# Substitutions in a minibinder against a PEP-utilizing enzyme

The target is a PEP-utilizing enzyme from Proteus.

Target sequence: MPNSINTNEHQLKGLAGSAGIIEGEVYLVHGPENFAEFPQNAILVARTTNPAWTALFYRASGIITESGGPLSHGAVTARELGLPAIMGVRNVLNILKNGQRVKVDGQKGVIEILS

Starting binder sequence: SRAARLARLRNELTILIKAKKFLKKVLKDLKQILKDLIAAGVDDKQLLDDTKNDIKATKEQIPITGQQIKDKKAEIKRVAQ

The two are predicted to dock like this:
């Protein structure tokens, strides 16, 4: 089980996608097979997103992606929905795990792993 | 129960309708982004191609979501009977 850790050891950085601060539990989405089980208000973590995922974004409280930037579809969609989002977080699908709690700061592009 | 199933289906329909409308809004935003990048003389080929691909994917998803709405309405009618 993760212990409380300072931000330097469990802080991830990416590109600001959509401003806002939210704490939530991570759920990794590798593809459409994960859509039905996506928990309401989870932090959506994926390699990338696309327009087919729009209905899923309505269930998310925040978005983290490995690719894309501030002008990508995912970032535009997050801004229009008012969801905090961070793009371009290298290797995030291998670092974060389902059920981990994170704090997402979309303006700073910083993810803090809380547990 | 049948009532719980109908409530769930109707909620899913509402989300699909919102999503279709929202896709049109996002498409408008992406088209404006591309226009602005070109007008500014941006020559980052990857960024331009990614934006164009996002526009294409968004445009193509709109009728797909429209069909999903039609299918969900039919499912609701079938379950309600």
């Amino acid at each position: 089980m993760p212990n409380s850790i300072n931000t330097n050891e469990h802080q991830l950085k990416g590109l600001a996608g959509s401003a806002g601060i939210i704490e939530g539990e991570v759920y990794l989405v590798h593809g459409p097979e994960n859509f039905a089980e996506f928990p309401q208000n989870a932090i959506l973590v994926a390699r990338t997103t696309n327009p087919a995922w729009t209905a899923l974004f309505y269930r998310a409280s925040g978005i983290i992606t490995e690719s894309g930037g501030p002008l990508s579809h995912g970032a535009v969609t997050a801004r229009e929905l008012g969801l905090p989002a961070i793009m371009g977080v290298r290797n995030v699908l291998n670092i974060l795990k389902n059920g981990q709690r994170v704090k997402v700061d979309g303006q700073k592009g910083v993810i803090e792993i809380l547990s | 129960s049948r009532a719980a199933r109908l409530a769930r289906l109707r909620n899913e329909l509402t989300i699909l309708i919102k999503a279709k409308k929202f896709l049109k809004k996002v498409l408008k935003d992406l088209k404006q982004i591309l226009k602005d990048l070109i007008a500014a003389g941006v020559d980052d080929k990857q960024l331009l191609d990614d934006t164009k691909n996002d526009i294409k994917a968004t445009k193509e998803q709109i009728p797909i979501t429209g069909q999903q709405i039609k299918d969900k309405k039919a499912e609701i009618k079938r379950v309600a009977q």

Every structure here is a computed model of target and binder, and every binding outcome is a prediction, not a measurement.

## I33W

Q: Suppose I33W is introduced into the binder's first helix. What happens to binding?

A: It probably weakens. Binder Ile33 rests against target Leu71, whereas the Trp33 candidate cannot be placed reliably on the target. The indole may be too bulky for this spot. The starting design remains the parent sequence, on which the next candidate is built.

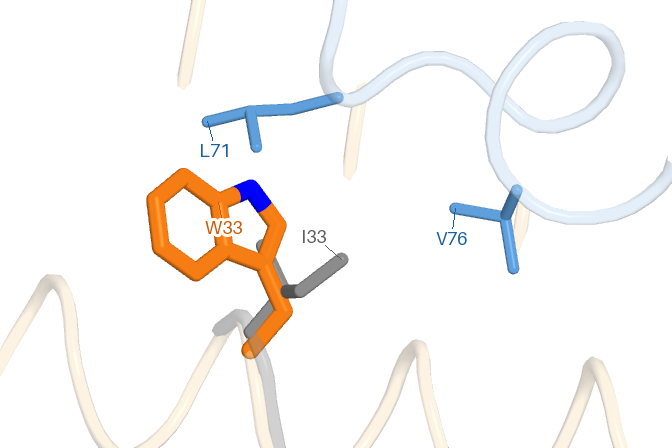
I33W overlaid on the parent's pose near target Leu71 and Val76, with the old side chain gray, the new one orange and target residues blue. Throughout, dashed lines are the polar contacts of just the one model drawn; a bond that most other predictions lack is treated as absent in the text.

## A19Y

Q: How would you characterise the impact of A19Y, in the first helix, on the bound state?

A: The bound state is predicted to be destabilised. The methyl group of binder Ala19 sits against target Thr54, and with tyrosine there no dependable binding arrangement emerges. The helix probably lies too close to the target to admit a ring. Ala19 stays.

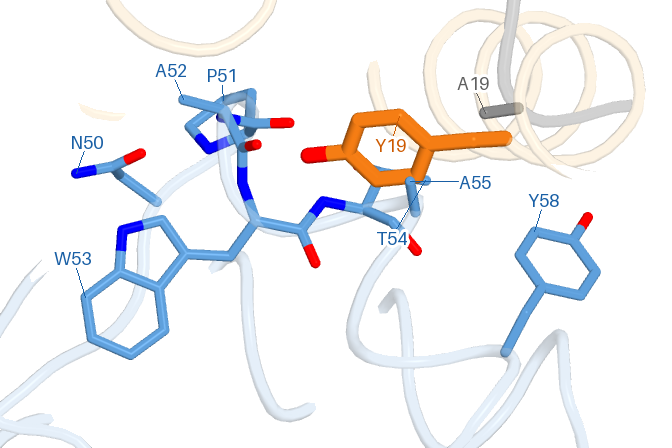
A19Y overlaid on the parent's pose, with target residues including Pro51, Thr54, Ala55 and Tyr58.

## L30V

Q: If the binder carries L30V in its first helix, does binding get stronger?

A: No, it is expected to weaken instead. Binder Leu30 contacts target His73. The valine candidate's placement is uncertain, but a shorter side chain may fall short of the target, and β-branched residues suit helices less well. The substitution is dropped.

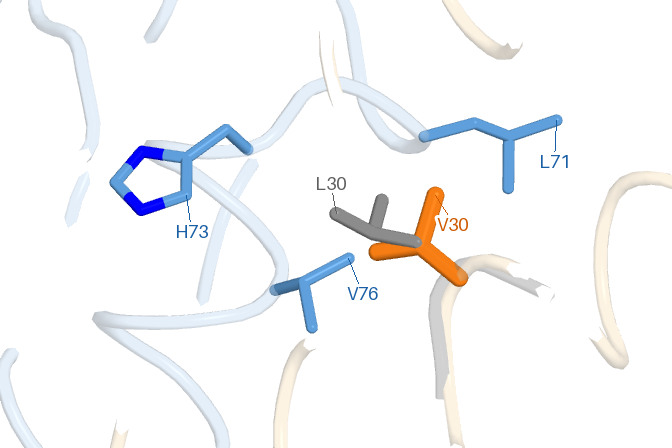
L30V overlaid on the parent's pose, beside target Leu71, His73 and Val76.

## T58E

Q: Is the interaction with the target likely to be reinforced by T58E, in the second helix?

A: Yes, and the predicted gain is large. Binder Thr58 leans on target Pro51, while Glu58 forms a hydrogen bond with target His73. Elsewhere, binder Phe22 gains contact with target Tyr58, and binder Asp29 with target Glu80. Glutamate's length plausibly brings its carboxylate, a good hydrogen-bond acceptor, within reach of the imidazole. This candidate becomes the parent sequence.

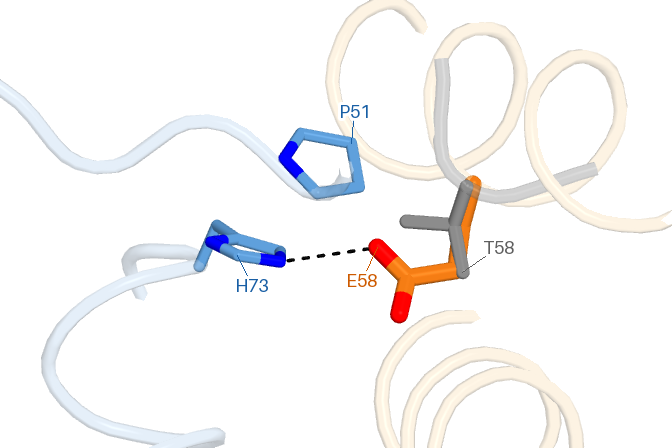
T58E with target Pro51 and His73.

## L37Q

Q: Suppose L37Q is introduced into the first helix. What happens to binding?

A: It probably weakens. Binder Leu37 lies against target Leu71, which Gln37 only grazes, and binder Leu47 loses its own contact with that leucine. A polar amide seems to loosen this small hydrophobic cluster. Leu37 is kept.

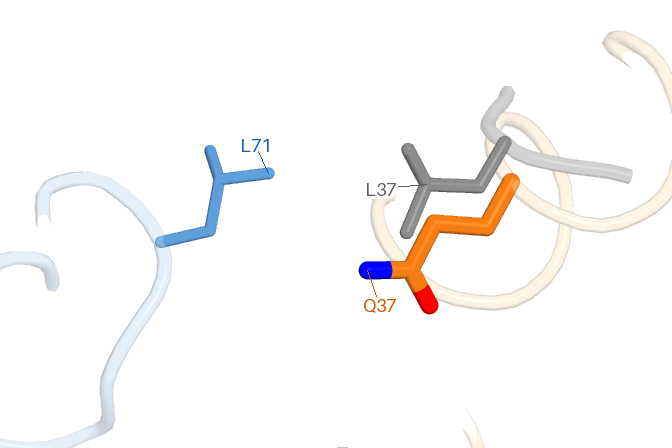
L37Q with target Leu71.

## L23Q

Q: How would you characterise the impact of L23Q, in the first helix, on the bound state?

A: The modelled bound state is stabilised. Binder Leu23 offers target Pro51 only nonpolar contact. Gln23 hydrogen-bonds to that proline's backbone and to target Thr54, and binder Glu58 now touches the proline too. The amide probably helps because it finds polar partners that leucine cannot use. L23Q joins the parent sequence.

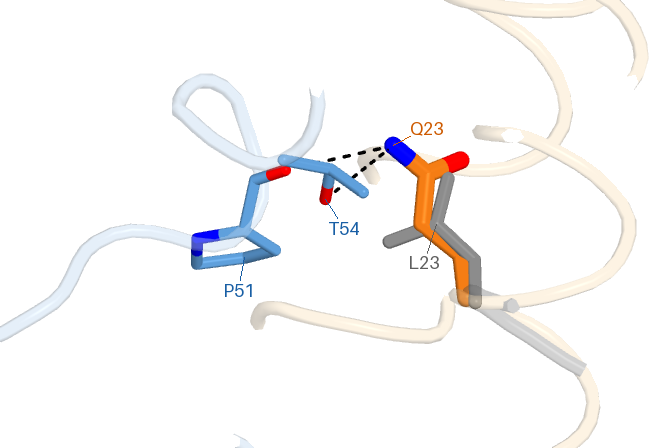
L23Q with target Pro51 and Thr54.

## D54T

Q: If the binder carries D54T in its second helix, does binding get stronger?

A: No, it is predicted to weaken sharply. Binder Asp54 lies against target His73 and hydrogen-bonds to its backbone, while the threonine candidate has no well-defined position on the target. This parent may depend on that bond, and threonine's branching may also strain the helix. Asp54 stays.

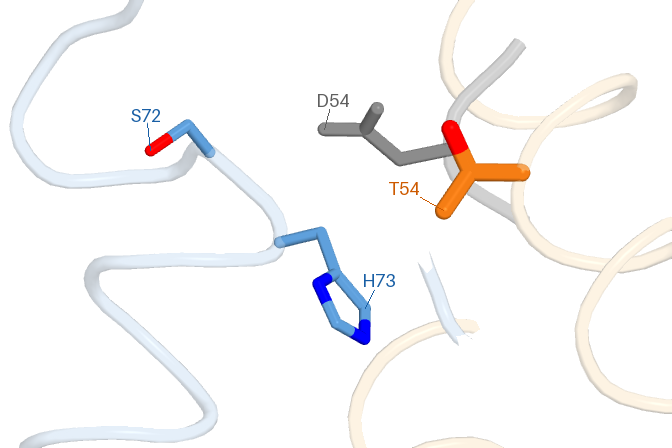
D54T with target Ser72 and His73.

## E58V

Q: Is the interaction likely to be reinforced by E58V, in the second helix?

A: No, it is likely to be severely undermined. Binder Glu58 touches target Pro51 and hydrogen-bonds to target His73. Valine's short, nonpolar side chain cannot make that bond, which may be why the candidate yields no trustworthy complex. Glu58 is retained.

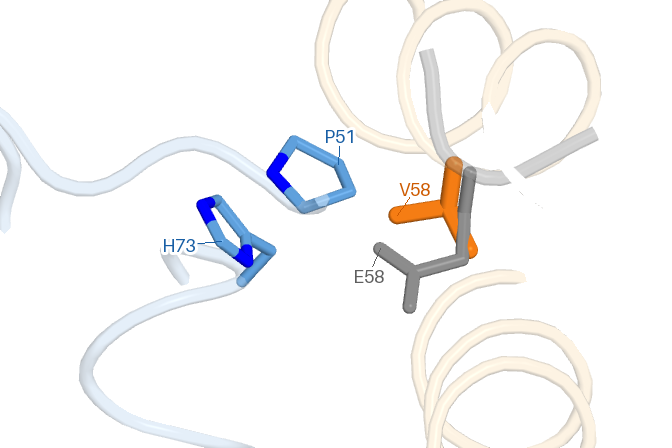
E58V with target Pro51 and His73.

## A19R

Q: Suppose A19R is introduced into the first helix. What happens to binding?

A: It probably weakens a great deal. Binder Ala19 fits against target Thr54, but the arginine candidate cannot be positioned with any certainty. Since both an aromatic and a flexible charged residue fare poorly here, size is the likeliest obstacle. The parent sequence is unchanged.

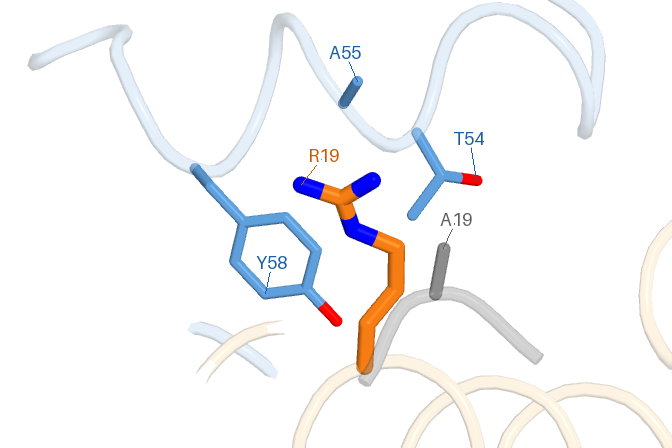
A19R with target Thr54, Ala55 and Tyr58.

## F22L

Q: How would you characterise the impact of F22L, in the first helix, on the bound state?

A: The bound state is computed to be more stable. Binder Leu22 meets the same target residues as Phe22: Thr54, Tyr58, Thr77, Glu80 and Leu81. The differences lie around it. Target Tyr58 gains a contact with binder Ile15 and a hydrogen bond to the backbone of binder Lys18, and binder Ala19 reaches target Ala55.

In exchange, binder Gln23 loses its hydrogen bond to target Thr54, and binder Leu30 its contact with target His73. The smaller hydrophobic side chain may let the preceding helical turns settle closer to the target. F22L is carried forward.

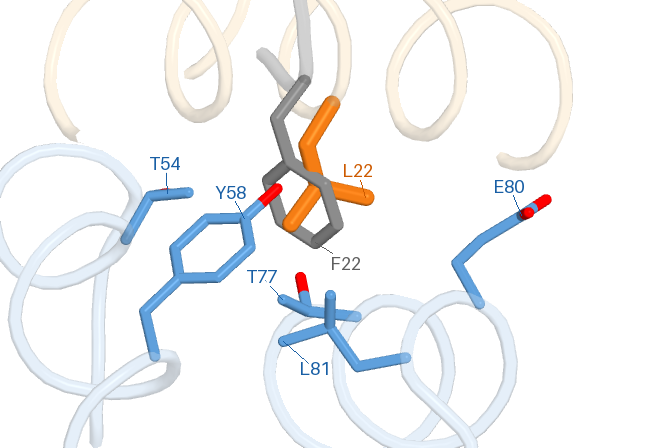
F22L with target Thr54, Tyr58, Thr77, Glu80 and Leu81.

## K25R

Q: If the binder carries K25R in its first helix, does binding get stronger?

A: No, predicted binding stays about the same. In this parent, binder Lys25 only brushes target Glu80, whereas Arg25 forms a salt bridge with it. The cost of ordering a long side chain and displacing water may cancel the attraction. Lys25 remains.

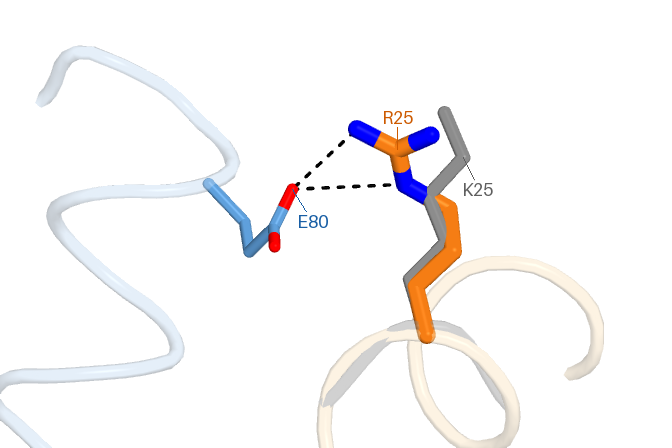
K25R with target Glu80.

## K25Q

Q: Is the interaction likely to be reinforced by K25Q, at the same position?

A: No, it is likely left as is. Binder Gln25 makes fuller contact with target Glu80 than Lys25 does, but carries no charge. With lysine, arginine and glutamine faring alike, charge pairing here appears to matter little. The parent sequence keeps Lys25.

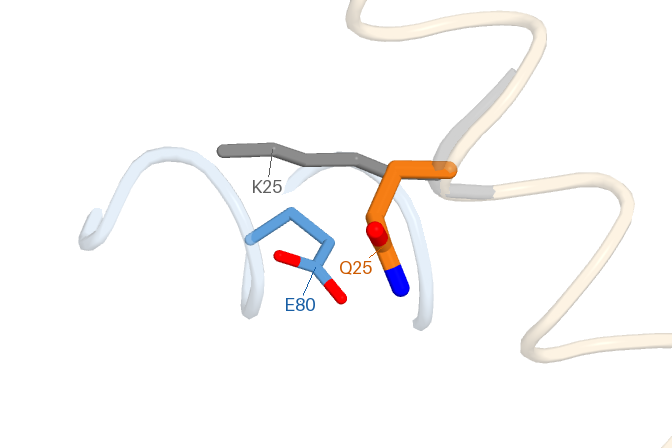
K25Q with target Glu80.

## I33M

Q: Suppose I33M is introduced into the first helix. What happens to binding?

A: It probably weakens. Binder Met33 keeps isoleucine's contact with target Leu71 and adds target Val76, but binder Asp54 no longer lies against target His73. That trade does not clearly explain the result. Taken with I33W, it suggests that compact isoleucine fits better than a longer side chain. Ile33 stays.

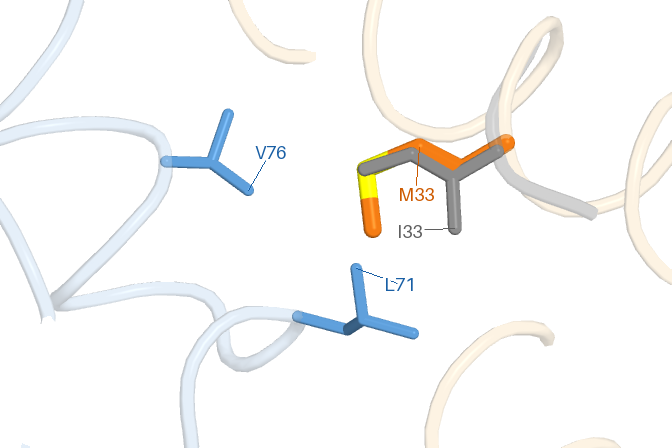
I33M with target Leu71 and Val76.

## L30F

Q: How would you characterise the impact of L30F, in the first helix, on the bound state?

A: The bound state is predicted to be stabilised. Binder Leu30 by now only skims target Leu71 and Val76, whereas Phe30 spreads across target Ser72, His73 and Val76. The ring seems to fill space that leucine leaves open, in keeping with the setback from the smaller valine.

The gain comes even though binder Leu37 loses contact with target Leu71, and binder Asp54 gives up both its close contact with target His73 and its hydrogen bond to that residue's backbone. L30F enters the parent sequence.

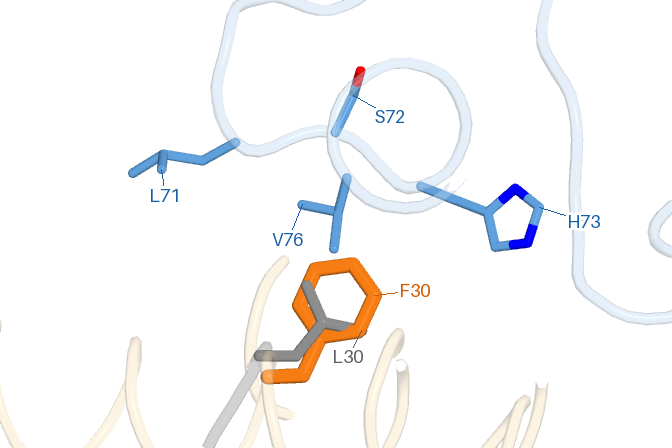
L30F with target Leu71, Ser72, His73 and Val76.

## D54H

Q: If the binder carries D54H in its second helix, does binding get stronger?

A: No, it is expected to stay about the same. Binder Asp54 now has only glancing contact with target Leu71 and His73, and His54 is similarly marginal against those two and target Ser72. Binder Leu47 parts from target Leu71, and binder Glu58 loses its hydrogen bond to target His73, without evident cost. The substitution is not adopted.

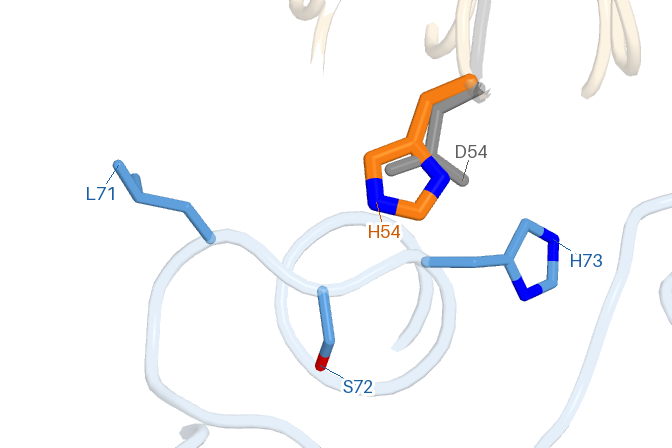
D54H with target Leu71, Ser72 and His73.

## E58Y

Q: Is the interaction likely to be reinforced by E58Y, in the second helix?

A: No, it is likely to be greatly undermined. Like Glu58, the binder's new tyrosine touches target Pro51 and hydrogen-bonds to target His73. It also presses against that histidine and adds a hydrogen bond to target Thr77. Binder Gln23 regains its bond to target Thr54, while binder Val26 loses contact with target Thr77.

These contacts do not account for so large a drop. The ring's bulk or the missing negative charge may be responsible. Glu58 is kept.

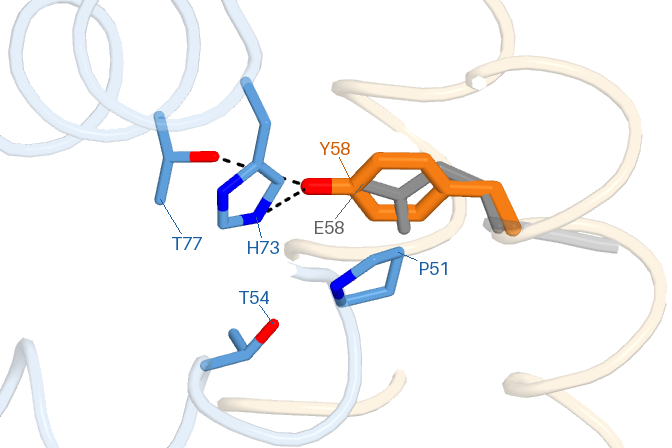
E58Y with target Pro51, Thr54, His73 and Thr77.

## D54S

Q: Suppose D54S is introduced into the second helix. What happens to binding?

A: There is probably little change at all. Binder Asp54 lightly touches target Leu71 and His73, while Ser54 makes no lasting contact, and binder Glu58 again loses its bond to target His73. That bond alone therefore seems not to explain glutamate's value. The contrast with D54T may arise because Asp54 has already lost its own hydrogen bond in the Phe30 parent, or because threonine is a particularly poor fit. Asp54 stays.

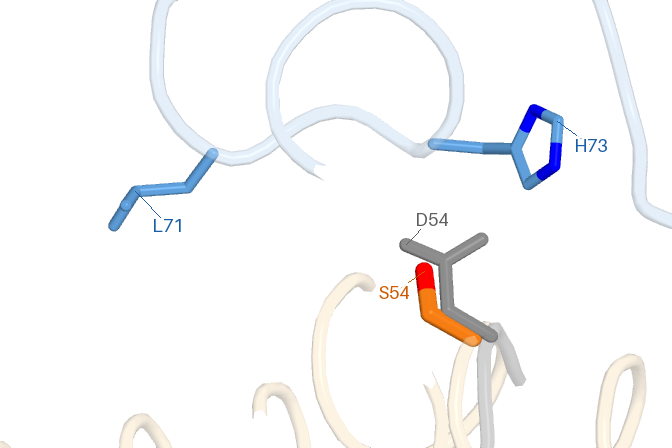
D54S with target Leu71 and His73.

## The resulting design

The best design carries T58E, L23Q, F22L and L30F. It is predicted to bind far better than the starting design, and its interface is modelled with confidence.

Final binder sequence: SRAARLARLRNELTILIKAKKLQKKVLKDFKQILKDLIAAGVDDKQLLDDTKNDIKAEKEQIPITGQQIKDKKAEIKRVAQ

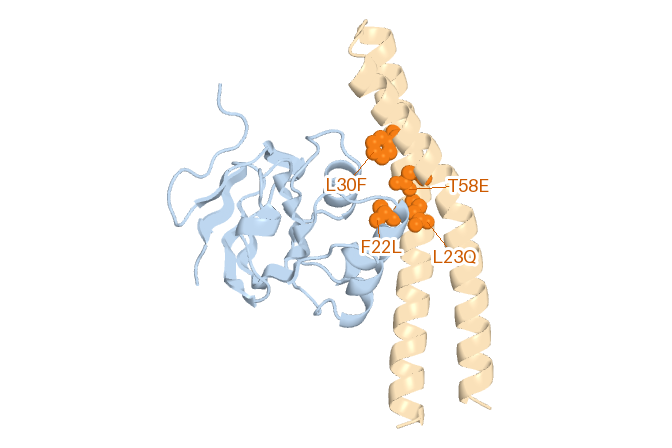
The whole final complex, with the target pale blue, the binder pale orange and the side chains that differ from the start as orange spheres.

## What this target wants from a binder

The predictions favor a first helix whose nonpolar side chains are sized to their sites. That means a small Ala19 against target Thr54 and Ala55, a medium Leu22 among target Thr54, Tyr58, Glu80 and Leu81, an aromatic Phe30 over target Ser72, His73 and Val76, and a compact Ile33 at target Leu71. They also favor two polar binder residues around target Pro51: Gln23, whose amide bonds to the proline's backbone, and Glu58, whose carboxylate reaches target His73. Binder Ile15, Lys18, Val26, Asp29, Leu47, Ala57 and Gln61 complete the interface, but their preferences are untested.

The predictions disfavor bulk at binder position 19, valine at 30, tryptophan or methionine at 33, and glutamine at 37. At binder position 58, threonine, valine and tyrosine all fall far short of glutamate. Binder position 25 accepts arginine or glutamine without benefit. Binder position 54 accepts histidine or serine with Phe30 present, although threonine is very costly in a parent where Asp54 still bonds to the target's backbone. Overall, side chains matched to their site in size and polarity are a better guide to predicted binding than added contacts alone.